The target is a response regulator receiver domain-containing protein from Sphingomonadales, possibly a single domain of it: MQTFLILEDEPLIAMDLKMAFEDAGYAAVTTIDNSEAISCIEQSNIEGAILDVSLGGGETCRKTADCLSERKIPFILHTGDLDRVGESLRAIDAPVIAKPRPADDVIAALLTLLGSTKPPVETH

The starting binder is a nanobody of 116 residues: EVQLVESGGGQVETGGSLRLSCQASGSVSSIVFMAWFRQRPGKEREFVATIWSGGGSTTYGSSVKGRFTISRDNAKSTVYLQMNSLKPEDTAVYYCYAFENYGQSWGQGTQVTVSS

In silico complex, binder last:
């Protein structure tokens, strides 16, 4: 079973993304900070990830993104803080999706980048 | 809002080559990545290839890997699909797709017909 990582500290957004993966037939693990996300990456076979850029406490997803890049795991950035991406994460070479965006669209983008045979769909 | 226009479709013999083009216009700075999909007769639309602009990374569907090449001309906001060693099974309508920060766009499609 393909398993995806979600790094998102807003509970409703994280739940929407998790449900979208599950409705598409995949497993997803939600995490709220860099430490939890990195532990998940080390302990599980993560196929891809969706990362919120701005986390609690003024942190960014930088540490998690670096960990994913080292392991060649594809990811996308999902953020309401585009200025933060330009300033803090400019060197990270990943697609950026602005919030708000329906969860189905966000996971479809990741799956398309991974070469999934399913076309992007707006809803069931 | 982005508009996508495909061109380059047509009829070709088995073993031949075609090059499809997809030109994007409008809010092109909002494009996150571009892709090609196709719909074969009687089948659902399926993934062919994608290209991500940041790192130049490409991904291909298993049935076309090694025969098709996706590429991009950033100055012209155009994505190409070079299709070599074409087979009758490649007969389909090919659609350009753009995933954008705030939406997504599909082209109108261009027909590719590969004769035996």

The site lies toward the target's C-terminus. It takes in a strand from Val96 to Ala98, the loop residues Asp93, Pro95 and Arg101 on either side, a helix bearing Asp105, Ala109, Thr112, Leu113 and Leu114, and the tail beyond it. Pro74 and the stretch from Arg90 to Ile92 also contribute.

All structures and binding effects described here are inferred by computation, and none has been measured. Residues are numbered sequentially along each chain, without an antibody numbering scheme. Each variant carries one swap in the nanobody and is compared with the reference, the best design up to that point. The starting sequence is the initial reference, and it has no reliable modelled position on the target.

Phe33Tyr, in CDR1, is predicted to be deleterious. The swap adds a hydroxyl to an aromatic ring. Neither the reference nor the variant docks convincingly, so the loss cannot be traced to a particular contact, and Phe33 stays.

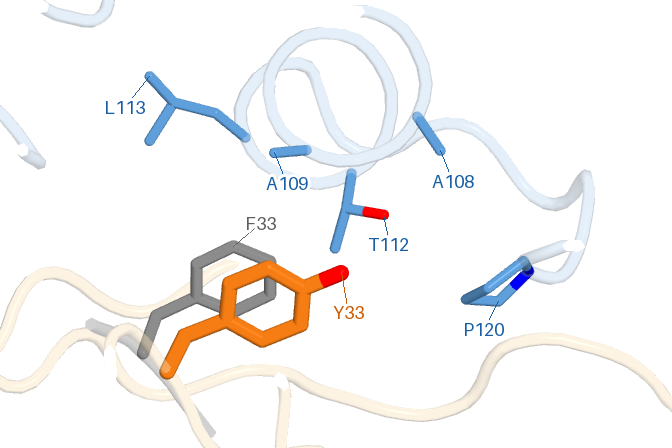
Phe33Tyr near target Ala109, Thr112 and Leu113, with the old side chain in gray, the new one in orange and target residues in blue. Each close-up shows one of several predicted models, with close polar atoms joined by dashes; the text goes by what most predictions agree on, which may be fewer bonds.

With Gly103Thr, in CDR3, the modelled interaction gets weaker. Threonine is branched close to the backbone and restricts a loop much more than glycine does. That could be the cost, but the placement is too uncertain, before and after, to tell.

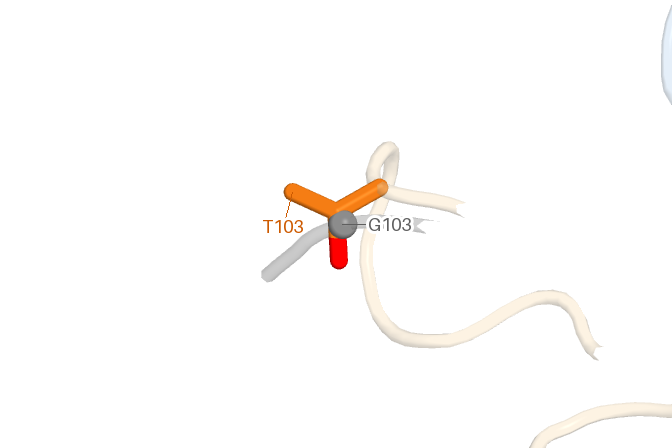
Gly103Thr, with the old binder laid onto the new pose and no target residue close enough to draw.

The CDR2 swap Thr50Ala also weakens the modelled interaction. It removes a hydroxyl and a methyl group. The nanobody still lacks a defined binding mode, which leaves no contacts to explain the result.

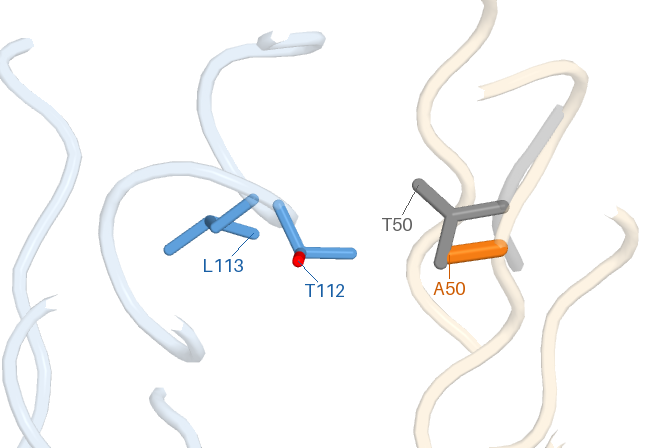
Thr50Ala near target Thr112 and Leu113.

Asn101Gly, in CDR3, is predicted to be deleterious. Removing the amide side chain should make the loop more flexible, but it does not help the nanobody settle on the target. The starting sequence remains the reference.

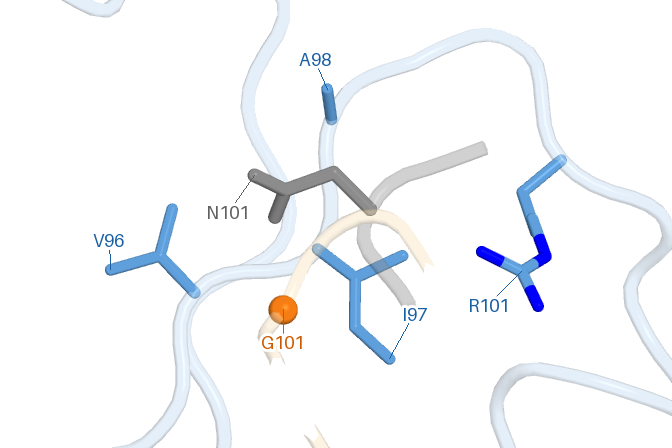
Asn101Gly beside target Val96, Ile97, Ala98 and Arg101.

For Val32Tyr, in CDR1, the computed effect is again deleterious. A large aromatic side chain replaces a compact aliphatic one, offering more surface for contact. No dependable complex results, and the cause of the decline is unresolved.

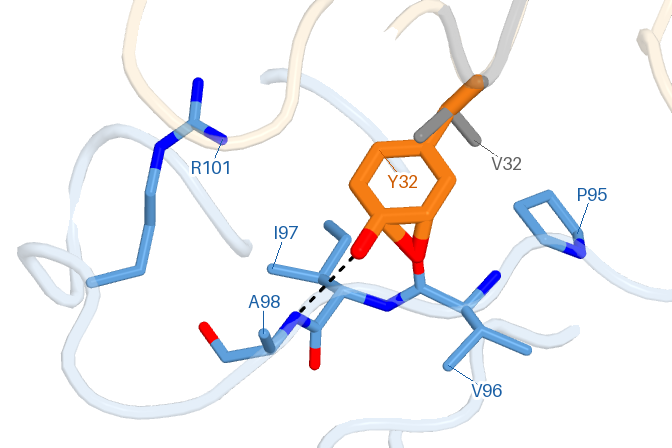
Val32Tyr near target residues Pro95 to Ala98 and Arg101.

Gly55Glu makes the modelled interaction weaker. It puts a negative charge into a run of glycines in CDR2 and narrows the backbone angles available there. Either change might matter, but with both designs poorly placed, neither can be singled out. Gly55 is kept.

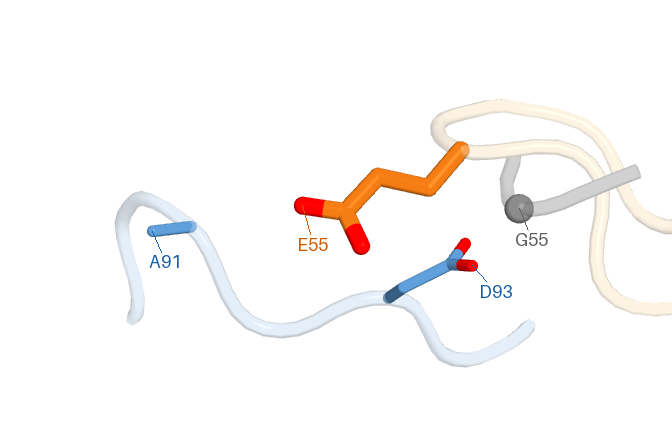
Gly55Glu near target Ala91 and Asp93.

With Asn101Leu, in CDR3, the modelled interaction gets stronger. The nanobody now takes up a well-defined position, where it had none with asparagine. Leu101 packs against Ala98 on the target's strand, and its backbone forms a hydrogen bond with target Arg101. Leucine resembles asparagine in shape but is nonpolar, so it plausibly sits better against the alanine methyl group and helps to seat the loop. This variant becomes the reference.

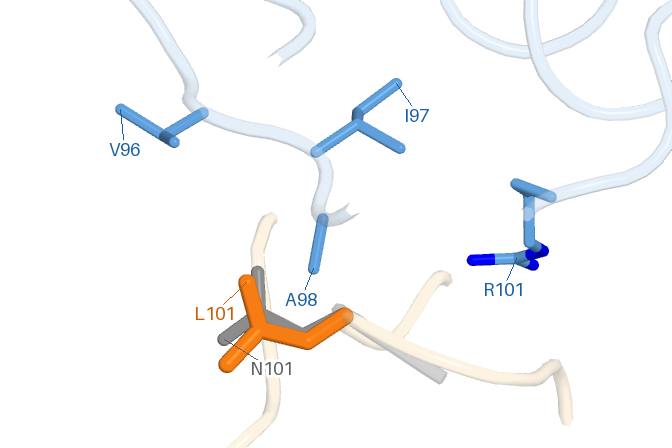
Asn101Leu beside target Val96, Ile97, Ala98 and Arg101.

Tyr102Phe, at the next CDR3 position, is predicted to be deleterious. In the reference, Tyr102 lies against target Ala98, whereas the phenylalanine variant has no reliable placement. Only the hydroxyl is removed, and no hydrogen bond from it to the target is seen, so the contacts do not account for the loss.

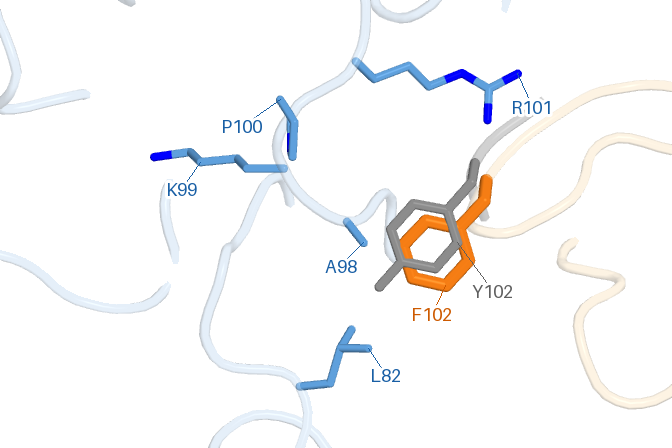
Tyr102Phe near target Leu82 and residues Ala98 to Arg101.

Leu101Ile weakens the modelled interaction. The defined binding mode disappears, and with it the evidence for packing on target Ala98 and a backbone hydrogen bond to target Arg101. The two side chains have the same size and similar hydrophobicity, which points to shape as the likely cause. Isoleucine branches right beside the backbone, where it may crowd the approach to the strand.

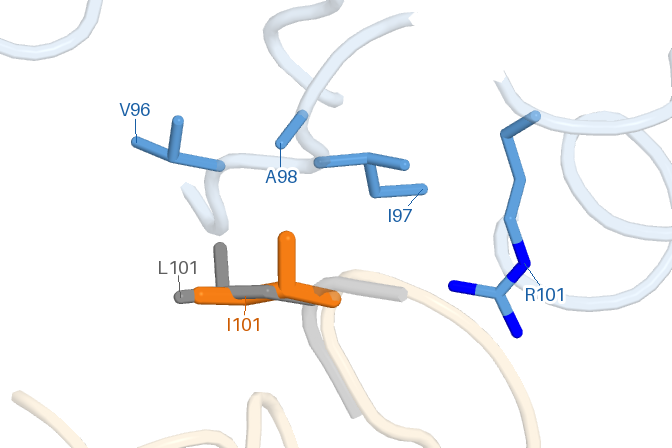
Leu101Ile, with the variant laid onto the earlier design's pose beside target Val96 to Ala98 and Arg101.

In CDR2, Thr59Ile is predicted to be deleterious. Thr59 donates a hydrogen bond to the backbone of target Leu113, near the end of the helix. Isoleucine keeps the branched shape but has no hydroxyl, and the variant no longer docks with confidence. Backbone carbonyls at a helix end often lack partners within the helix, so a small donor probably suits this spot better than extra hydrocarbon.

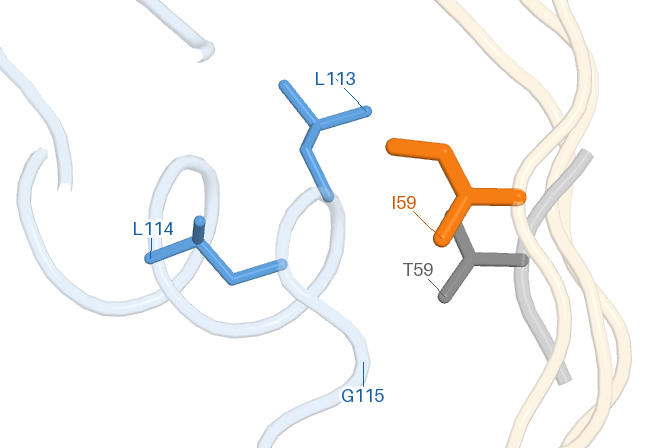
Thr59Ile near target Leu113, Leu114 and Gly115.

Leu101Gln is predicted to be beneficial. Where leucine packs on target Ala98, glutamine forms hydrogen bonds with the backbone of both Val96 and Ala98, and the bond from the nanobody's backbone to target Arg101 persists. An exposed strand edge offers both donors and acceptors, which an amide can match. Glutamine is one methylene longer than the original asparagine, and that reach may explain why the two amides fare differently.

Other contacts shift too. Nanobody Trp52 gains a hydrogen bond to target Asp93 and packs on Leu113, and framework Phe47 makes a backbone-to-backbone hydrogen bond with target Thr117. Nanobody Tyr102 loses its contact with Ala98. The Gln101 variant is carried forward as the reference.

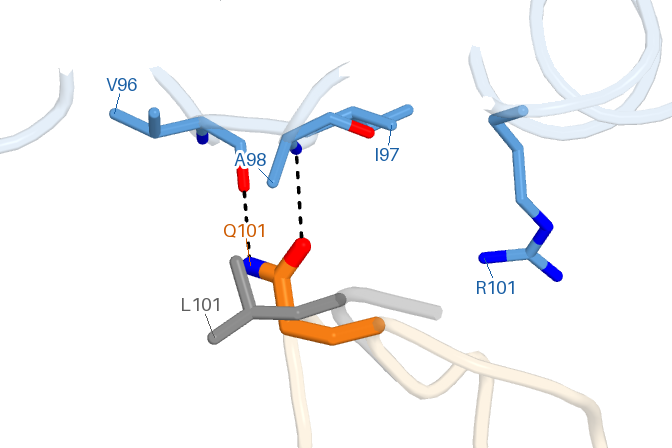
Leu101Gln beside target Val96, Ile97, Ala98 and Arg101.

With Gln101Trp, the modelled interaction gets much weaker. Glutamine's hydrogen bonds to the target backbone at Val96 and Ala98 are given up, and no credible binding mode replaces them. The rigid indole cannot both donate and accept as an amide does, and it is probably too bulky for a position that accommodates leucine and glutamine.

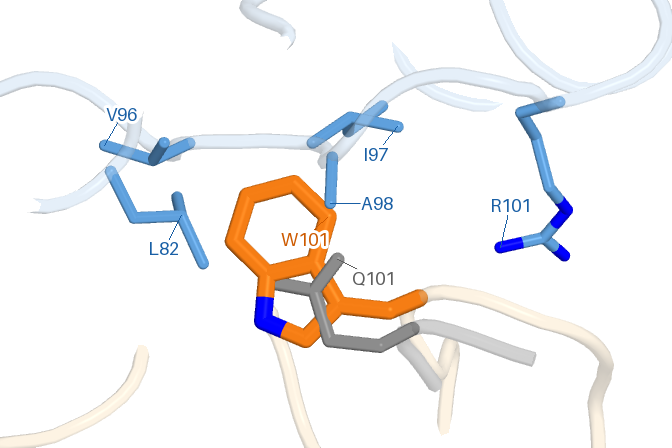
Gln101Trp, with the variant laid onto the earlier design's pose near target Leu82, Val96 to Ala98 and Arg101.

Gly103Leu is predicted to be strongly deleterious. In the reference, the backbone of this CDR3 glycine forms a hydrogen bond with target Arg101. With leucine, the nanobody's position becomes uncertain. Threonine is also unfavorable here, which suggests that the loop needs either glycine's backbone freedom or the space left by its missing side chain.

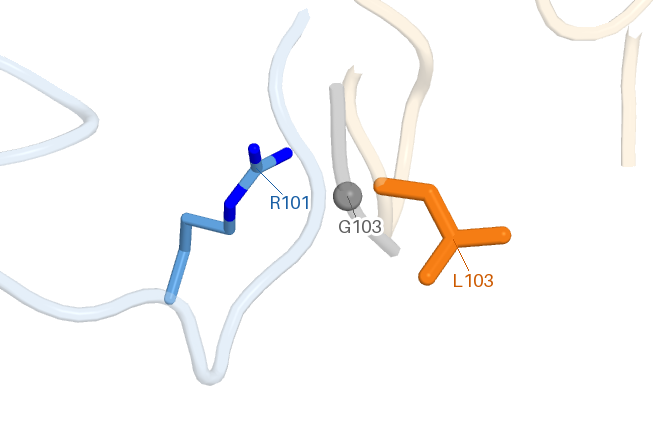
Gly103Leu near target Arg101.

Gly54Arg, in CDR2, makes the modelled interaction much stronger. Gly54 has no consistent contact with the target. Arg54 forms side-chain hydrogen bonds with the backbone of target Arg90 and Ile92, while its own backbone bonds to Asp93. A long side chain ending in several donors is well suited to carbonyls exposed where a helix gives way to a loop, and it likely anchors this edge of the interface.

The surrounding contacts also change, with new packing of nanobody Trp52 on target Pro74, Ser53 on Asp93 and Thr59 on Leu114. The hydrogen bonds from Phe47 to target Thr117 and from Trp52 to Asp93 are lost, as is the packing of Thr50 on target Leu113. The reference now carries both Arg54 and Gln101.

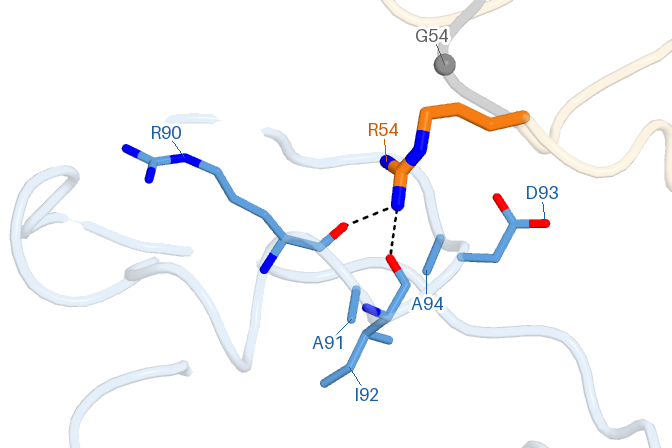
Gly54Arg beside target residues Arg90 to Ala94.

For Ser53Tyr, also in CDR2, the predicted effect is strongly deleterious. Ser53 both touches target Asp93 and forms a hydrogen bond with it. Tyrosine keeps the touch but loses the bond, and the backbone of neighboring Arg54 also lets go of Asp93. Nanobody Thr50 regains contact with target Leu113, without making up the difference. Tyrosine's hydroxyl probably sits too far from the backbone to stand in for serine's.

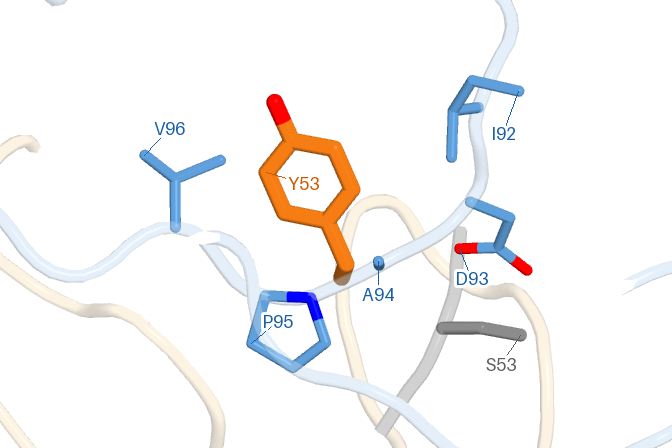
Ser53Tyr beside target residues Ile92 to Val96.

Ser53Ala leaves the modelled interaction much weaker as well. Alanine makes no lasting contact with the target, and the backbone hydrogen bonds from nanobody Arg54 and Gly55 to Asp93 both disappear. Thr59 loses its packing on target Leu114, while Thr50 gains packing on Leu113 and Trp52 on Asp93 and Ala94. Because a smaller side chain is costly too, bulk alone cannot explain both results at position 53. The serine hydroxyl appears to organize the CDR2 hydrogen bonds around Asp93, and Ser53 is retained.

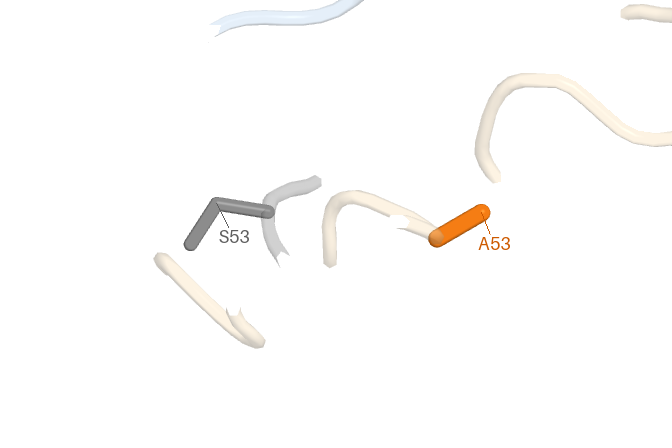
Ser53Ala, with the old binder laid onto the new pose and no target residue close enough to draw.

The CDR3 swap Phe99Asp is predicted to be highly deleterious. Phe99 packs against target Ile97, Arg101, Asp105 and Ala109, spanning the strand and the helix. Aspartate exchanges this packing for a salt bridge with Arg101, and the backbones of nanobody Gln101 and Gly103 lose their hydrogen bonds to that arginine. Nanobody Val32 gains contact with Ile97, and Phe47 recovers its backbone bond with Thr117. The salt bridge seems a poor trade for a ring that covers nonpolar surface, especially with the negative charge of target Asp105 nearby.

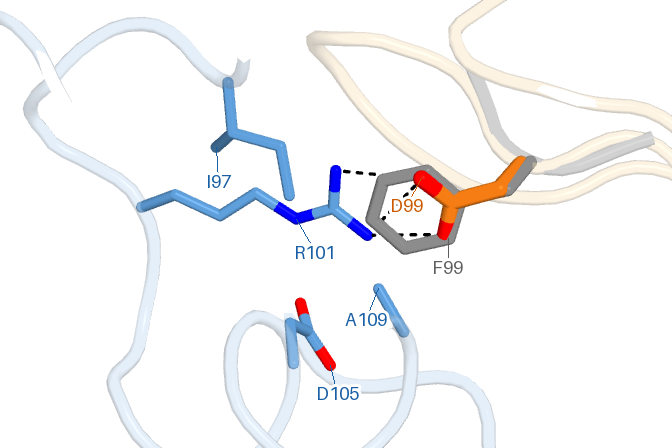
Phe99Asp among target Ile97, Arg101, Asp105 and Ala109.

With Thr59Tyr, in CDR2, the modelled interaction gets far weaker. In the reference, Thr59 bonds to the backbone of target Leu113 and packs against Leu113 and Leu114. The tyrosine variant has no trustworthy placement. Together with the isoleucine result, this suggests that the helix end needs a hydroxyl on a short side chain, since isoleucine lacks the group and tyrosine holds it at the far end of a ring.

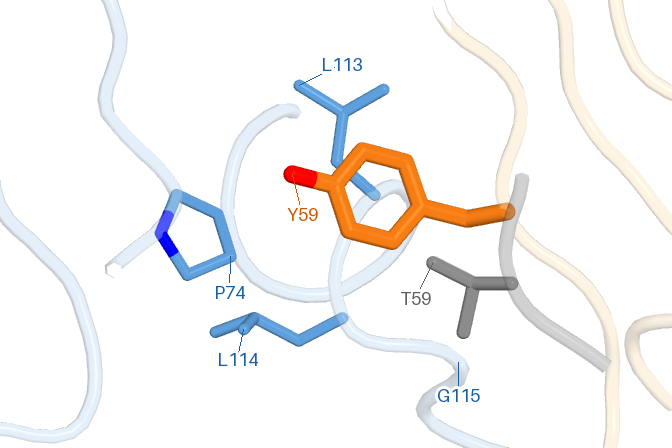
Thr59Tyr near target Pro74, Leu113, Leu114 and Gly115.

The best design overall differs from the start by Gly54Arg and Asn101Gln, the latter reached by way of leucine. Its modelled interaction is much stronger than that of the starting nanobody, and its interface is predicted with confidence.

Its sequence is: EVQLVESGGGQVETGGSLRLSCQASGSVSSIVFMAWFRQRPGKEREFVATIWSRGGSTTYGSSVKGRFTISRDNAKSTVYLQMNSLKPEDTAVYYCYAFEQYGQSWGQGTQVTVSS

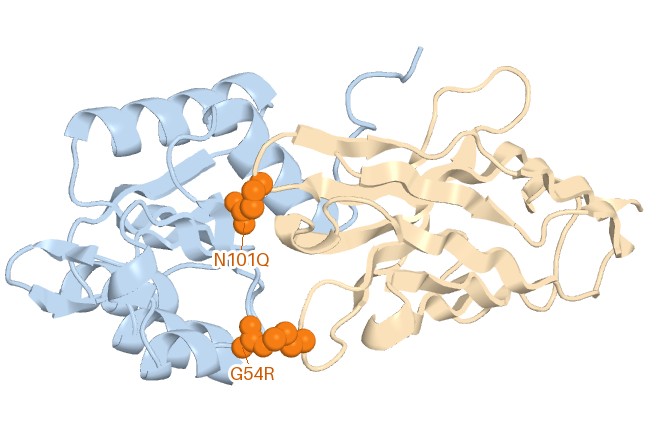
The whole final complex, with the target in pale blue, the binder in pale orange and the side chains that differ from the start as orange spheres.

Against this target, the predictions favor a binder that makes hydrogen bonds to exposed backbone around a nonpolar patch. In CDR3, position 101 does best with glutamine, whose amide reaches the target strand at Val96 and Ala98. Position 99 favors a large nonpolar ring over Ile97 and Ala109, and the backbones of Glu100, Gln101 and Gly103 engage target Arg101. In CDR2, the favored residues are a long donor, arginine, at 54 for the target backbone at Arg90 and Ile92, serine at 53 for Asp93, and threonine at 59 for the helix end at Leu113. The backbones of Arg54 and Gly55 complete the hold on Asp93.

Nonpolar packing supplies the rest of the modelled interface. Nanobody Val32 meets target Pro95, Phe33 rests on Ala109, Thr112 and Leu113, and Trp52 lies against Pro74, Pro95 and Leu113. Nanobody Phe47 contacts target Thr112 and Gly115, while Phe37, Tyr97 and Trp106 meet the tail at Pro120, with Phe37 also reaching Pro119. Of these positions, only 32 and 33 are varied, and only in designs without a settled placement, so their preferences are less certain.

The predictions argue against removing or extending the short hydroxyl side chains at binder positions 53 and 59, adding a side chain at 103, and placing glycine, isoleucine or tryptophan at 101. They also disfavor giving up the ring at 99 for an acidic side chain, even one that forms a salt bridge with the target.